A nanobody against a fungal ricin B lectin domain

The target was a ricin B lectin domain-containing protein from Mortierellaceae, possibly one domain of a longer chain: MMEHFPHGEFFVALRESDLVLDVNGASDDVGADIILYTQKDGDNANQRWTWDNENKSLRNVQSGHVLSFHAVAALTPARQDRLFEDAKTQRFEYYDYTISTHADEDLVLGAPSKELGAVVALVPRDNDDWNQMWEIRKY

The starting design was a nanobody (VHH) of 116 residues: EVQLQASGGGLVQAGGSLRLSCAASRSLSDFLLLGWYRQAPGKQRELVASIMKKGKIYYPDSVKGRFAISRDNAENTVYLQMNSLKPEDTAVYYCNTAETVRVQFWGQGTQVTVSS

Predicted starting complex, target first:
């Protein structure tokens, strides 16, 4: 069981699936949706992330933006954004397949829909819900 | 499309209780999430309670232990029981529903005023 994000580039995969976090449309834009999509064999920089341990943030390899939420609330959609100082909705911990926010440990990254292209969101922590469990796959 | 009608607000002394109701025009089972938000003057709107379709409930620390969300599927109504009210709970309270992450609906607000 992985207890923290690794060094280097990786995919963030929904457990027991081929679906990974993907910046929609390979966009470089602030505010672009973070969606579930099938892991690509090539041209996949928009699906690769690095861990910034100083800022506790997940940075997209293609855009240089970070995983972000605009509110501390269930079903807040995941977006990419510039890193802001002291923004707890851009700071995460990885433990027991769960990616939780520094804003509230009981709000975690989840996939309310597993359809291709569905936007991922914050969801209430639920240890029985496999759709909020993530594996880190090294590039 | 859904109409949401929130009611039950009013003026209450600190330490008192209120129960808010939100009537929905569709079955509550259609929605992934049912929730209550509030907005005080000069502040951003904040979530105070939510219940997922499968029953998982969430409260932020500011109201945990004092507020309780519930639902009555037969009456298509969502409730917020607010106990031990404080002046800082003064706000307009809104109910909302989410069909998906992107498709959410909002009711008109109901004013809650807590006097000291």
């Amino acid at each position: 069981m992985m207890e923290h994000f690794p060094h280097g580039e990786f995919f963030v995969a929904l457990r027991e699936s081929d679906l990974v976090l993907d910046v929609n449309g390979a966009s470089d834009d602030v505010g672009a949706d973070i969606i579930l999509y099938t892991q690509k064999d090539g041209d996949n920089a928009n699906q690769r992330w690095t861990w910034d341990n100083e800022n506790k943030s997940l940075r997209n390899v293609q855009s240089g933006h970070v995983l972000s939420f605009h509110a501390v609330a269930a079903l807040t959609p995941a977006r990419q954004d510039r890193l802001f100082e002291d923004a707890k909705t851009q700071r995460f911990e990885y433990y027991d397949y769960t990616i939780s926010t520094h804003a509230d440990e009981d709000l975690v990254l989840g996939a309310p829909s597993k359809e291709l292209g569905a936007v991922v969101a914050l969801v209430p922590r639920d240890n029985d819900d496999w759709n909020q469990m993530w594996e880190i796959r090294k590039y | 499309e859904v109409q949401l009608q929130a009611s039950g607000g009013g003026l209450v002394q600190a330490g008192g209780s209120l129960r808010l109701s939100c009537a929905a025009s569709r079955s509550l089972s259609d929605f992934l999430l049912l929730g209550w938000y509030r907005q005080a003057p000069g502040k951003q709107r904040e979530l105070v309670a939510s219940i997922m379709k499968k029953g998982k409930i969430y409260y932020p620390d500011s109201v945990k232990g004092r507020f309780a969300i519930s639902r009555d599927n037969a009456e298509n109504t969502v409730y917020l029981q607010m106990n031990s009210l404080k002046p800082e709970d003064t706000a307009v309270y809104y109910c909302n529903t989410a069909e998906t992450v992107r498709v959410q609906f909002w009711g008109q607000g109901t004013q809650v005023t807590v006097s000291s």

The site lay mostly on loops of the target. Its nonpolar part included A73, A74, L75, P77, P112 and V119, together with the strand residues L107, A121 and P124. Its acidic residues included D33, D104, D106, D126 and D129. The nanobody met this surface with all three CDRs and some framework residues. Positions are numbered sequentially along each chain, with no antibody numbering scheme. Every structure described here, and every gain, loss or tie, was computed rather than measured.

The first candidate carried L33P in the binder's CDR1, where the leucine had rested against target A74 and L75. It was predicted to bind far more weakly than the starting design, which remained the running best. No reliable placement on the target emerged. Proline has a short reach and restricts the backbone, so it may have both removed a nonpolar contact and distorted the loop.

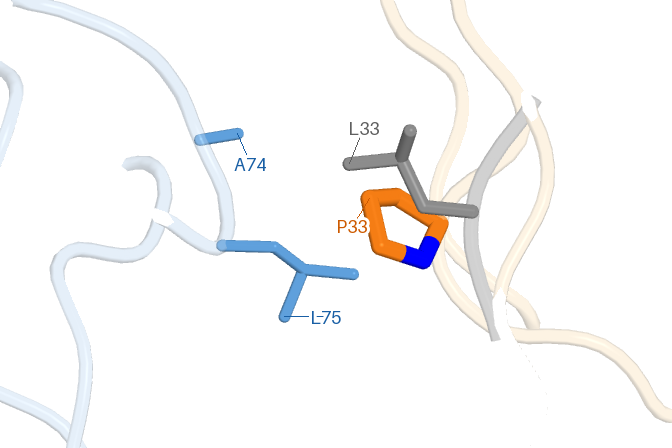
Binder change L33P beside target A74 and L75, with the old side chain in gray, the new one in orange and target residues in blue. Only one of the repeated predictions is pictured each time, with dashes for its possible hydrogen bonds; the text goes by what most predictions agree on, which may be fewer bonds.

The next change was Y58T in CDR2. The tyrosine had formed a hydrogen bond to target D104 and lain against D104, L107 and P124. This candidate ranked far lower and was set aside. Its binding geometry was uncertain, but threonine, despite keeping a hydroxyl, was probably too short to reach the aspartate or cover the nonpolar residues.

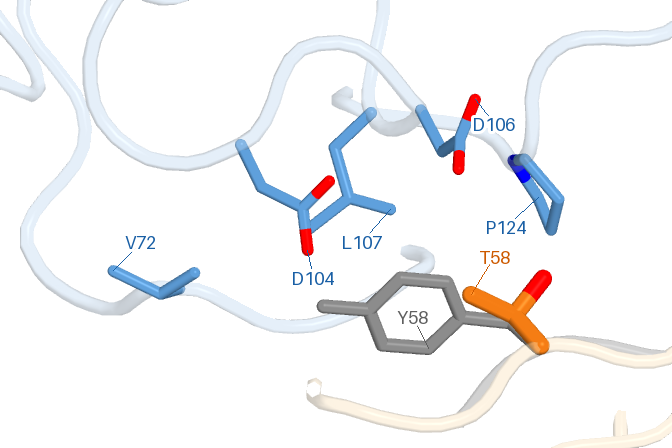
Y58T, laid onto the earlier design's pose, with target V72, D104, D106, L107 and P124.

Y58R replaced the same tyrosine, the partner of target D104, L107 and P124, with a long, positively charged side chain. The change was predicted to impair binding severely and was not kept. The arginine did form a salt bridge with D104 and still touched L107 and P124. Elsewhere, however, binder K56 lost contact with target D126, and binder K64 lost its salt bridge to target D106. A complementary charge apparently could not substitute for a flat, rigid ring that may also have helped seat its neighbors.

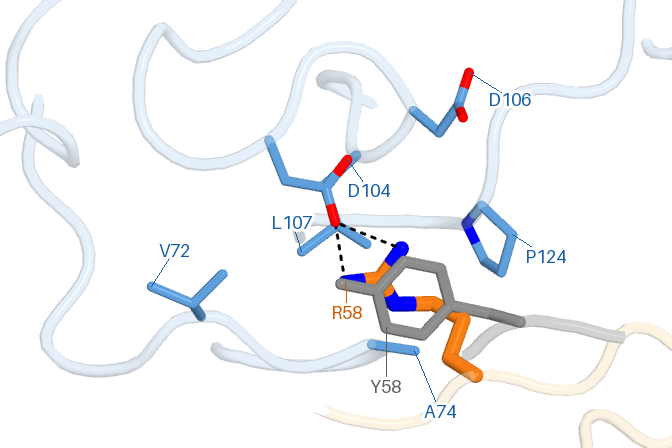
Y58R with target V72, A74, D104, D106, L107 and P124.

Another candidate exchanged the CDR1 leucine that touched target A74 and L75 for methionine, L33M. It was predicted to bind more tightly and became the running best. The methionine kept both partners, while framework L47 gained contact with target A74 and CDR3 residue V101 lost contact with target V119. A flexible, unbranched chain may have fitted this patch more comfortably, letting the nearby framework settle closer.

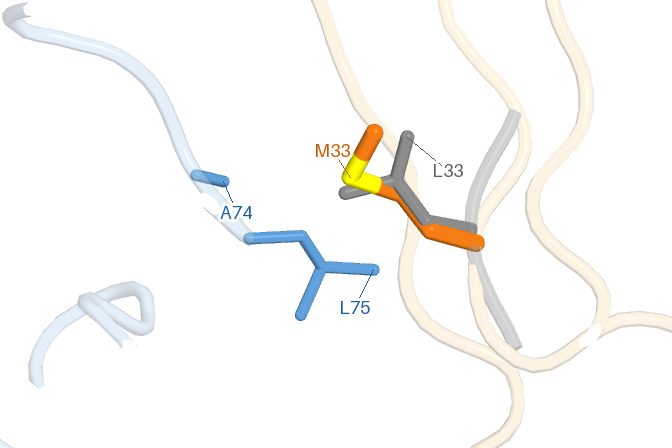
L33M with target A74 and L75.

On this M33 background, L32Y altered the adjacent binder leucine, which lay against target L75 and P112. The candidate ranked far lower than the running best and was dropped. Tyrosine touched the same residues, so the contacts alone did not explain the loss. Its larger ring or polar hydroxyl may have been a poor match for this nonpolar spot.

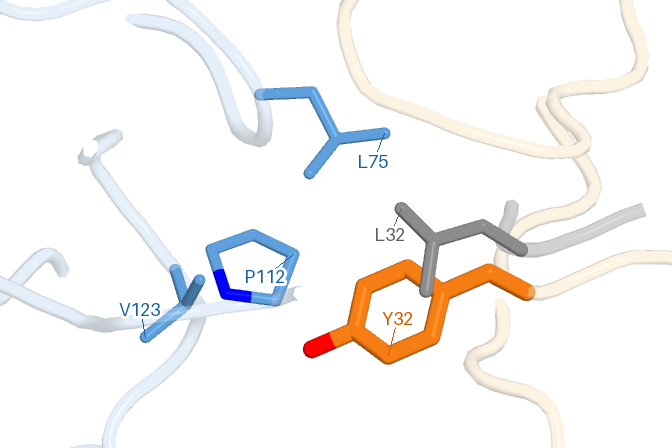
L32Y with target L75, P112 and V123.

Y58Q put glutamine in place of the binder tyrosine that bonded to target D104 and lay on L107 and P124. It was predicted to bind more weakly, and the tyrosine stayed. Glutamine touched L107 but hydrogen-bonded to the backbone of target A74, leaving D104 and P124 behind. Binder M52 and V101 picked up target L75 and V119, respectively, while the L47 contact with A74 and the K64 salt bridge to D106 disappeared. Together with threonine and arginine, this suggested that the position needed both an aromatic face and a well-placed hydrogen-bonding tip.

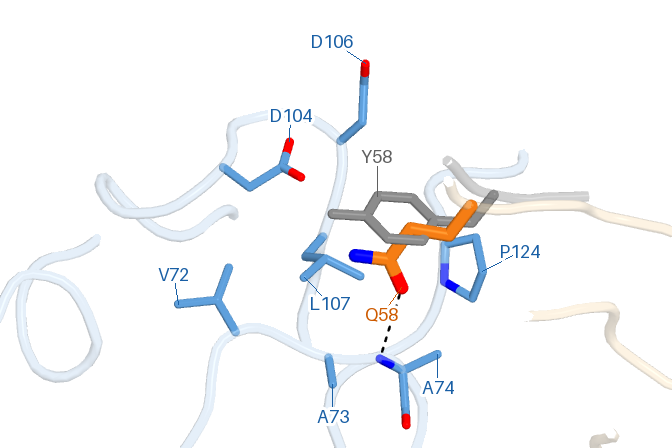
Y58Q with target V72, A73, A74, D104, D106, L107 and P124.

The change S50L enlarged a CDR2 serine that had only grazed target A74. It was predicted to impair binding greatly and was discarded. The leucine did press against A74, but binder M33 lost that residue, and binder L47 lost both A73 and A74. The added bulk seems to have acted as a wedge, making its own contact at the expense of its neighbors.

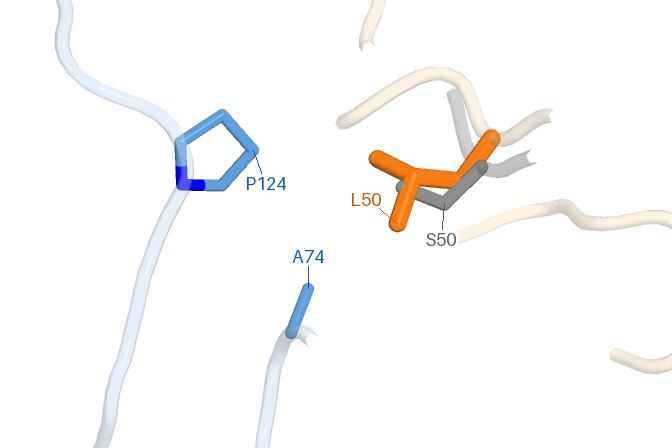
S50L with target A74 and P124.

The following candidate combined L32F, K56L and V101Y. In the running best, L32 touched target L75 and P112, K56 touched D126, and V101 touched P77, P112 and A121. The combination ranked far lower and was not retained. It had no dependable docked arrangement. The new rings may have crowded the area around P112, and leucine offered nothing polar to D126, but the effects of the three changes could not be separated.

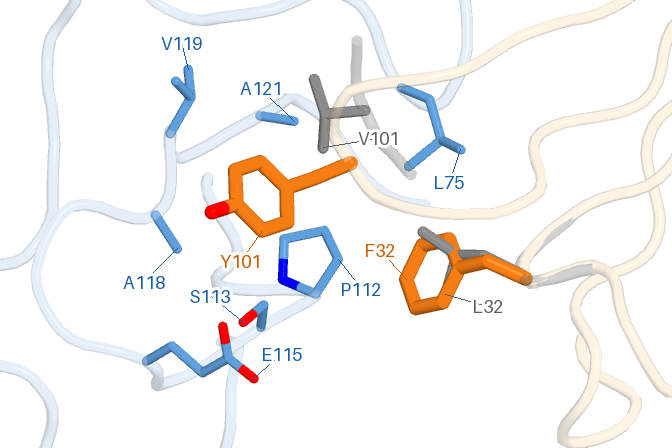
V101Y and L32F, laid onto the earlier design's pose, with target L75, P112, S113, E115, A118, V119 and A121.

S50G removed the side chain of the binder serine at the edge of target A74. Predicted binding was about the same, and the running best kept its serine. Glycine made no persistent contact with the target. Set beside the leucine result, this implied that the serine contributed little directly and that the position mainly needed to stay small.

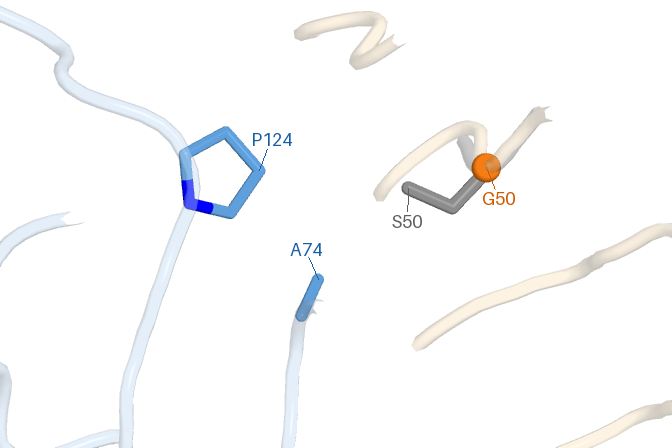
S50G with target A74 and P124.

K56E reversed the charge of the CDR2 lysine lying against target D126. This candidate was predicted to bind much more weakly and was left behind. The glutamate still touched D126, but its negative charge now sat close to both D126 and D129. Repulsion between the carboxylates was the likely cause.

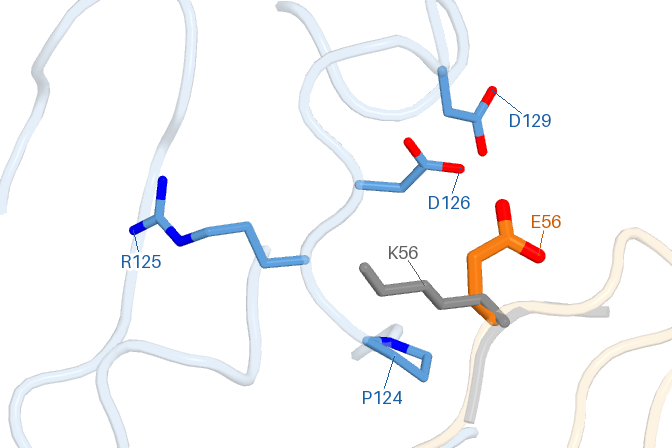
K56E with target P124, R125, D126 and D129.

With M33V, valine replaced the binder methionine that covered target A74 and L75. The design ranked far lower, so methionine was retained. No trustworthy complex was obtained. Valine is nonpolar, but it is short and branches next to the backbone. Like proline, it probably could not span a distance that leucine and methionine both bridged.

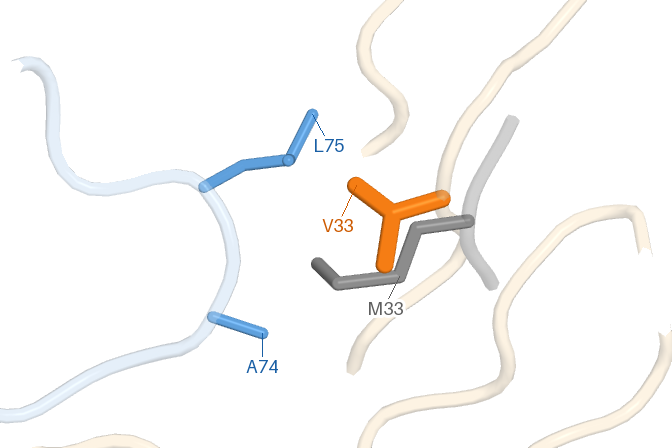
M33V with target A74 and L75.

M33F, S50K and R102K were then tried together. Binder M33 had touched target A74 and L75, S50 had brushed A74, and R102 in CDR3 had formed a salt bridge with target D33. The set was predicted to impair binding severely and was not adopted. The nanobody's position on the target was left unresolved. A long lysine at position 50 was a plausible culprit, given the earlier leucine there, although the rigid phenylalanine or the loss of arginine could also have contributed.

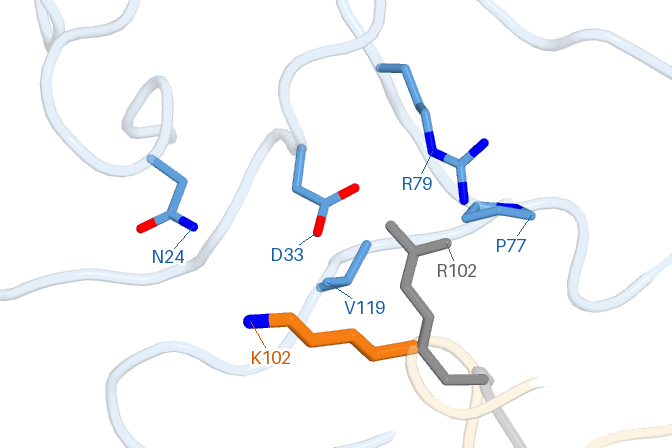
R102K with target N24, D33, P77, R79 and V119.

Another candidate grouped K53D, K56T and I57L, all in CDR2. Of the old residues, only K56 had a steady target partner, D126. The candidate was predicted to bind more tightly and became the running best, carrying all three changes forward with M33. T56 touched D126 and formed a hydrogen bond to it, L57 lightly brushed target P124, and D53 made no lasting contact. A short hydroxyl side chain can engage an aspartate without the repulsion that glutamate brought and with less loss of freedom than lysine. That was a reasonable explanation, but threonine was never tested alone and the gain belonged to the group.

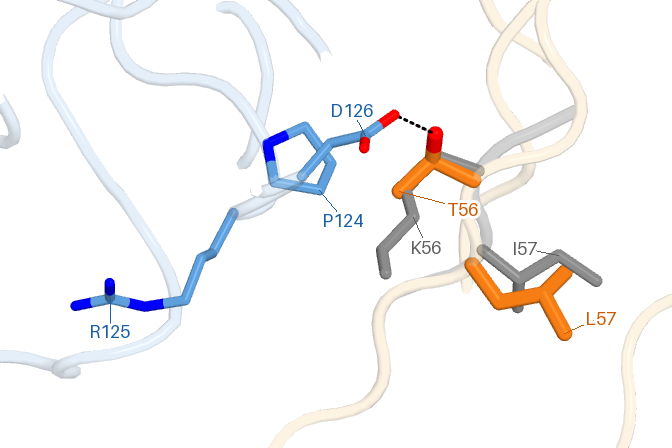
K56T and I57L with target P124, R125 and D126.

From this design came a candidate with L34T, T56K and R102S. Binder L34 had no regular contact with the target, T56 hydrogen-bonded to D126, and R102 paired with target D33. It ranked lower, and none of the changes was kept. The restored lysine touched D126 but bonded to the backbone of target R125 instead. Neither T34 nor S102 held a target contact, and binder Y58 lost a contact with target D106. Giving up the polar links to D126 and D33 probably mattered, though an effect of T34 on the nanobody's own fold could not be excluded.

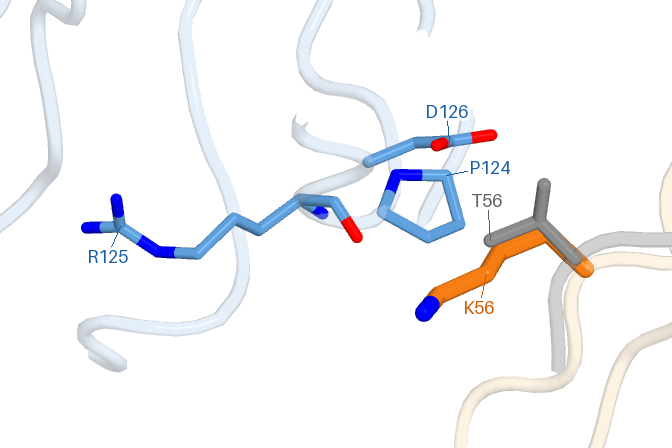
T56K with target P124, R125 and D126.

The changes L32R, M52R and R102L were also made together. Binder L32 had lain on target L75 and P112, M52 had lain on P124, and R102 had made the salt bridge to D33. This candidate was predicted to bind far more weakly and was set aside. No credible binding mode was found. It put charges against nonpolar residues and a hydrocarbon opposite an aspartate, and any of these mismatches could have been responsible.

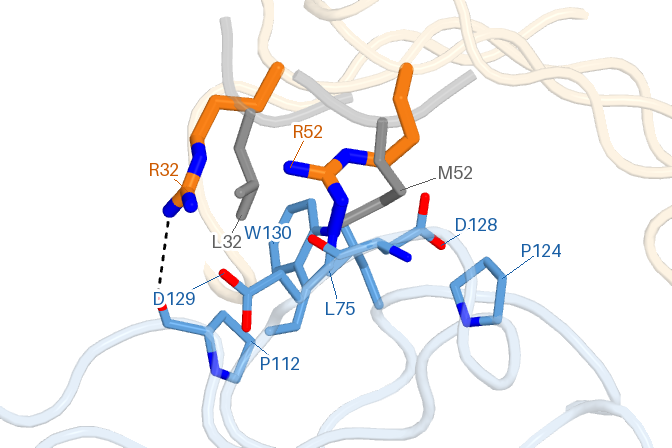
M52R and L32R with target L75, P112, P124, D128, D129 and W130.

The best design overall carried L33M, K53D, K56T and I57L. It ranked far higher than the start, and its interface was predicted with confidence. Its sequence was: EVQLQASGGGLVQAGGSLRLSCAASRSLSDFLMLGWYRQAPGKQRELVASIMDKGTLYYPDSVKGRFAISRDNAENTVYLQMNSLKPEDTAVYYCNTAETVRVQFWGQGTQVTVSS

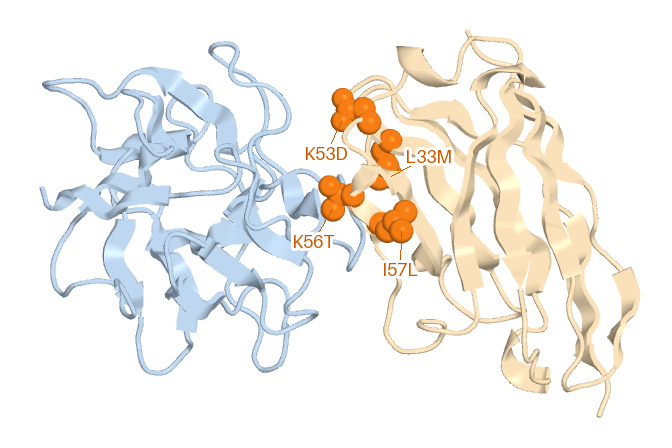
The whole final complex, with the target in pale blue, the binder in pale orange and the side chains that differ from the start as orange spheres.

For this target, the predictions favored nonpolar side chains of moderate size over the nonpolar surface. Binder L32 covered target L75 and P112, M33 covered A74 and L75, L47 covered A73 and A74, M52 covered P124, and V101 covered P77, P112 and A121. Methionine was the preferred residue among those tried at position 33, and position 50 did best with a small one, serine or glycine. Position 58 favored tyrosine, which could lie on L107 and P124 while hydrogen-bonding to D104.

Opposite the target's aspartates, the favored design placed hydrogen-bond donors and positive charges: T56 at D126, K54 at D129, K64 at D106 and R102 at D33. The evidence for T56 and R102 came from grouped changes, and K54 and K64 were never varied. The predictions argued against proline or valine at binder position 33, tyrosine at 32, bulk at 50, a negative charge at 56 and removal of the ring at 58. A new contact, even a salt bridge, was no guarantee of tighter predicted binding when neighboring contacts were lost along the way.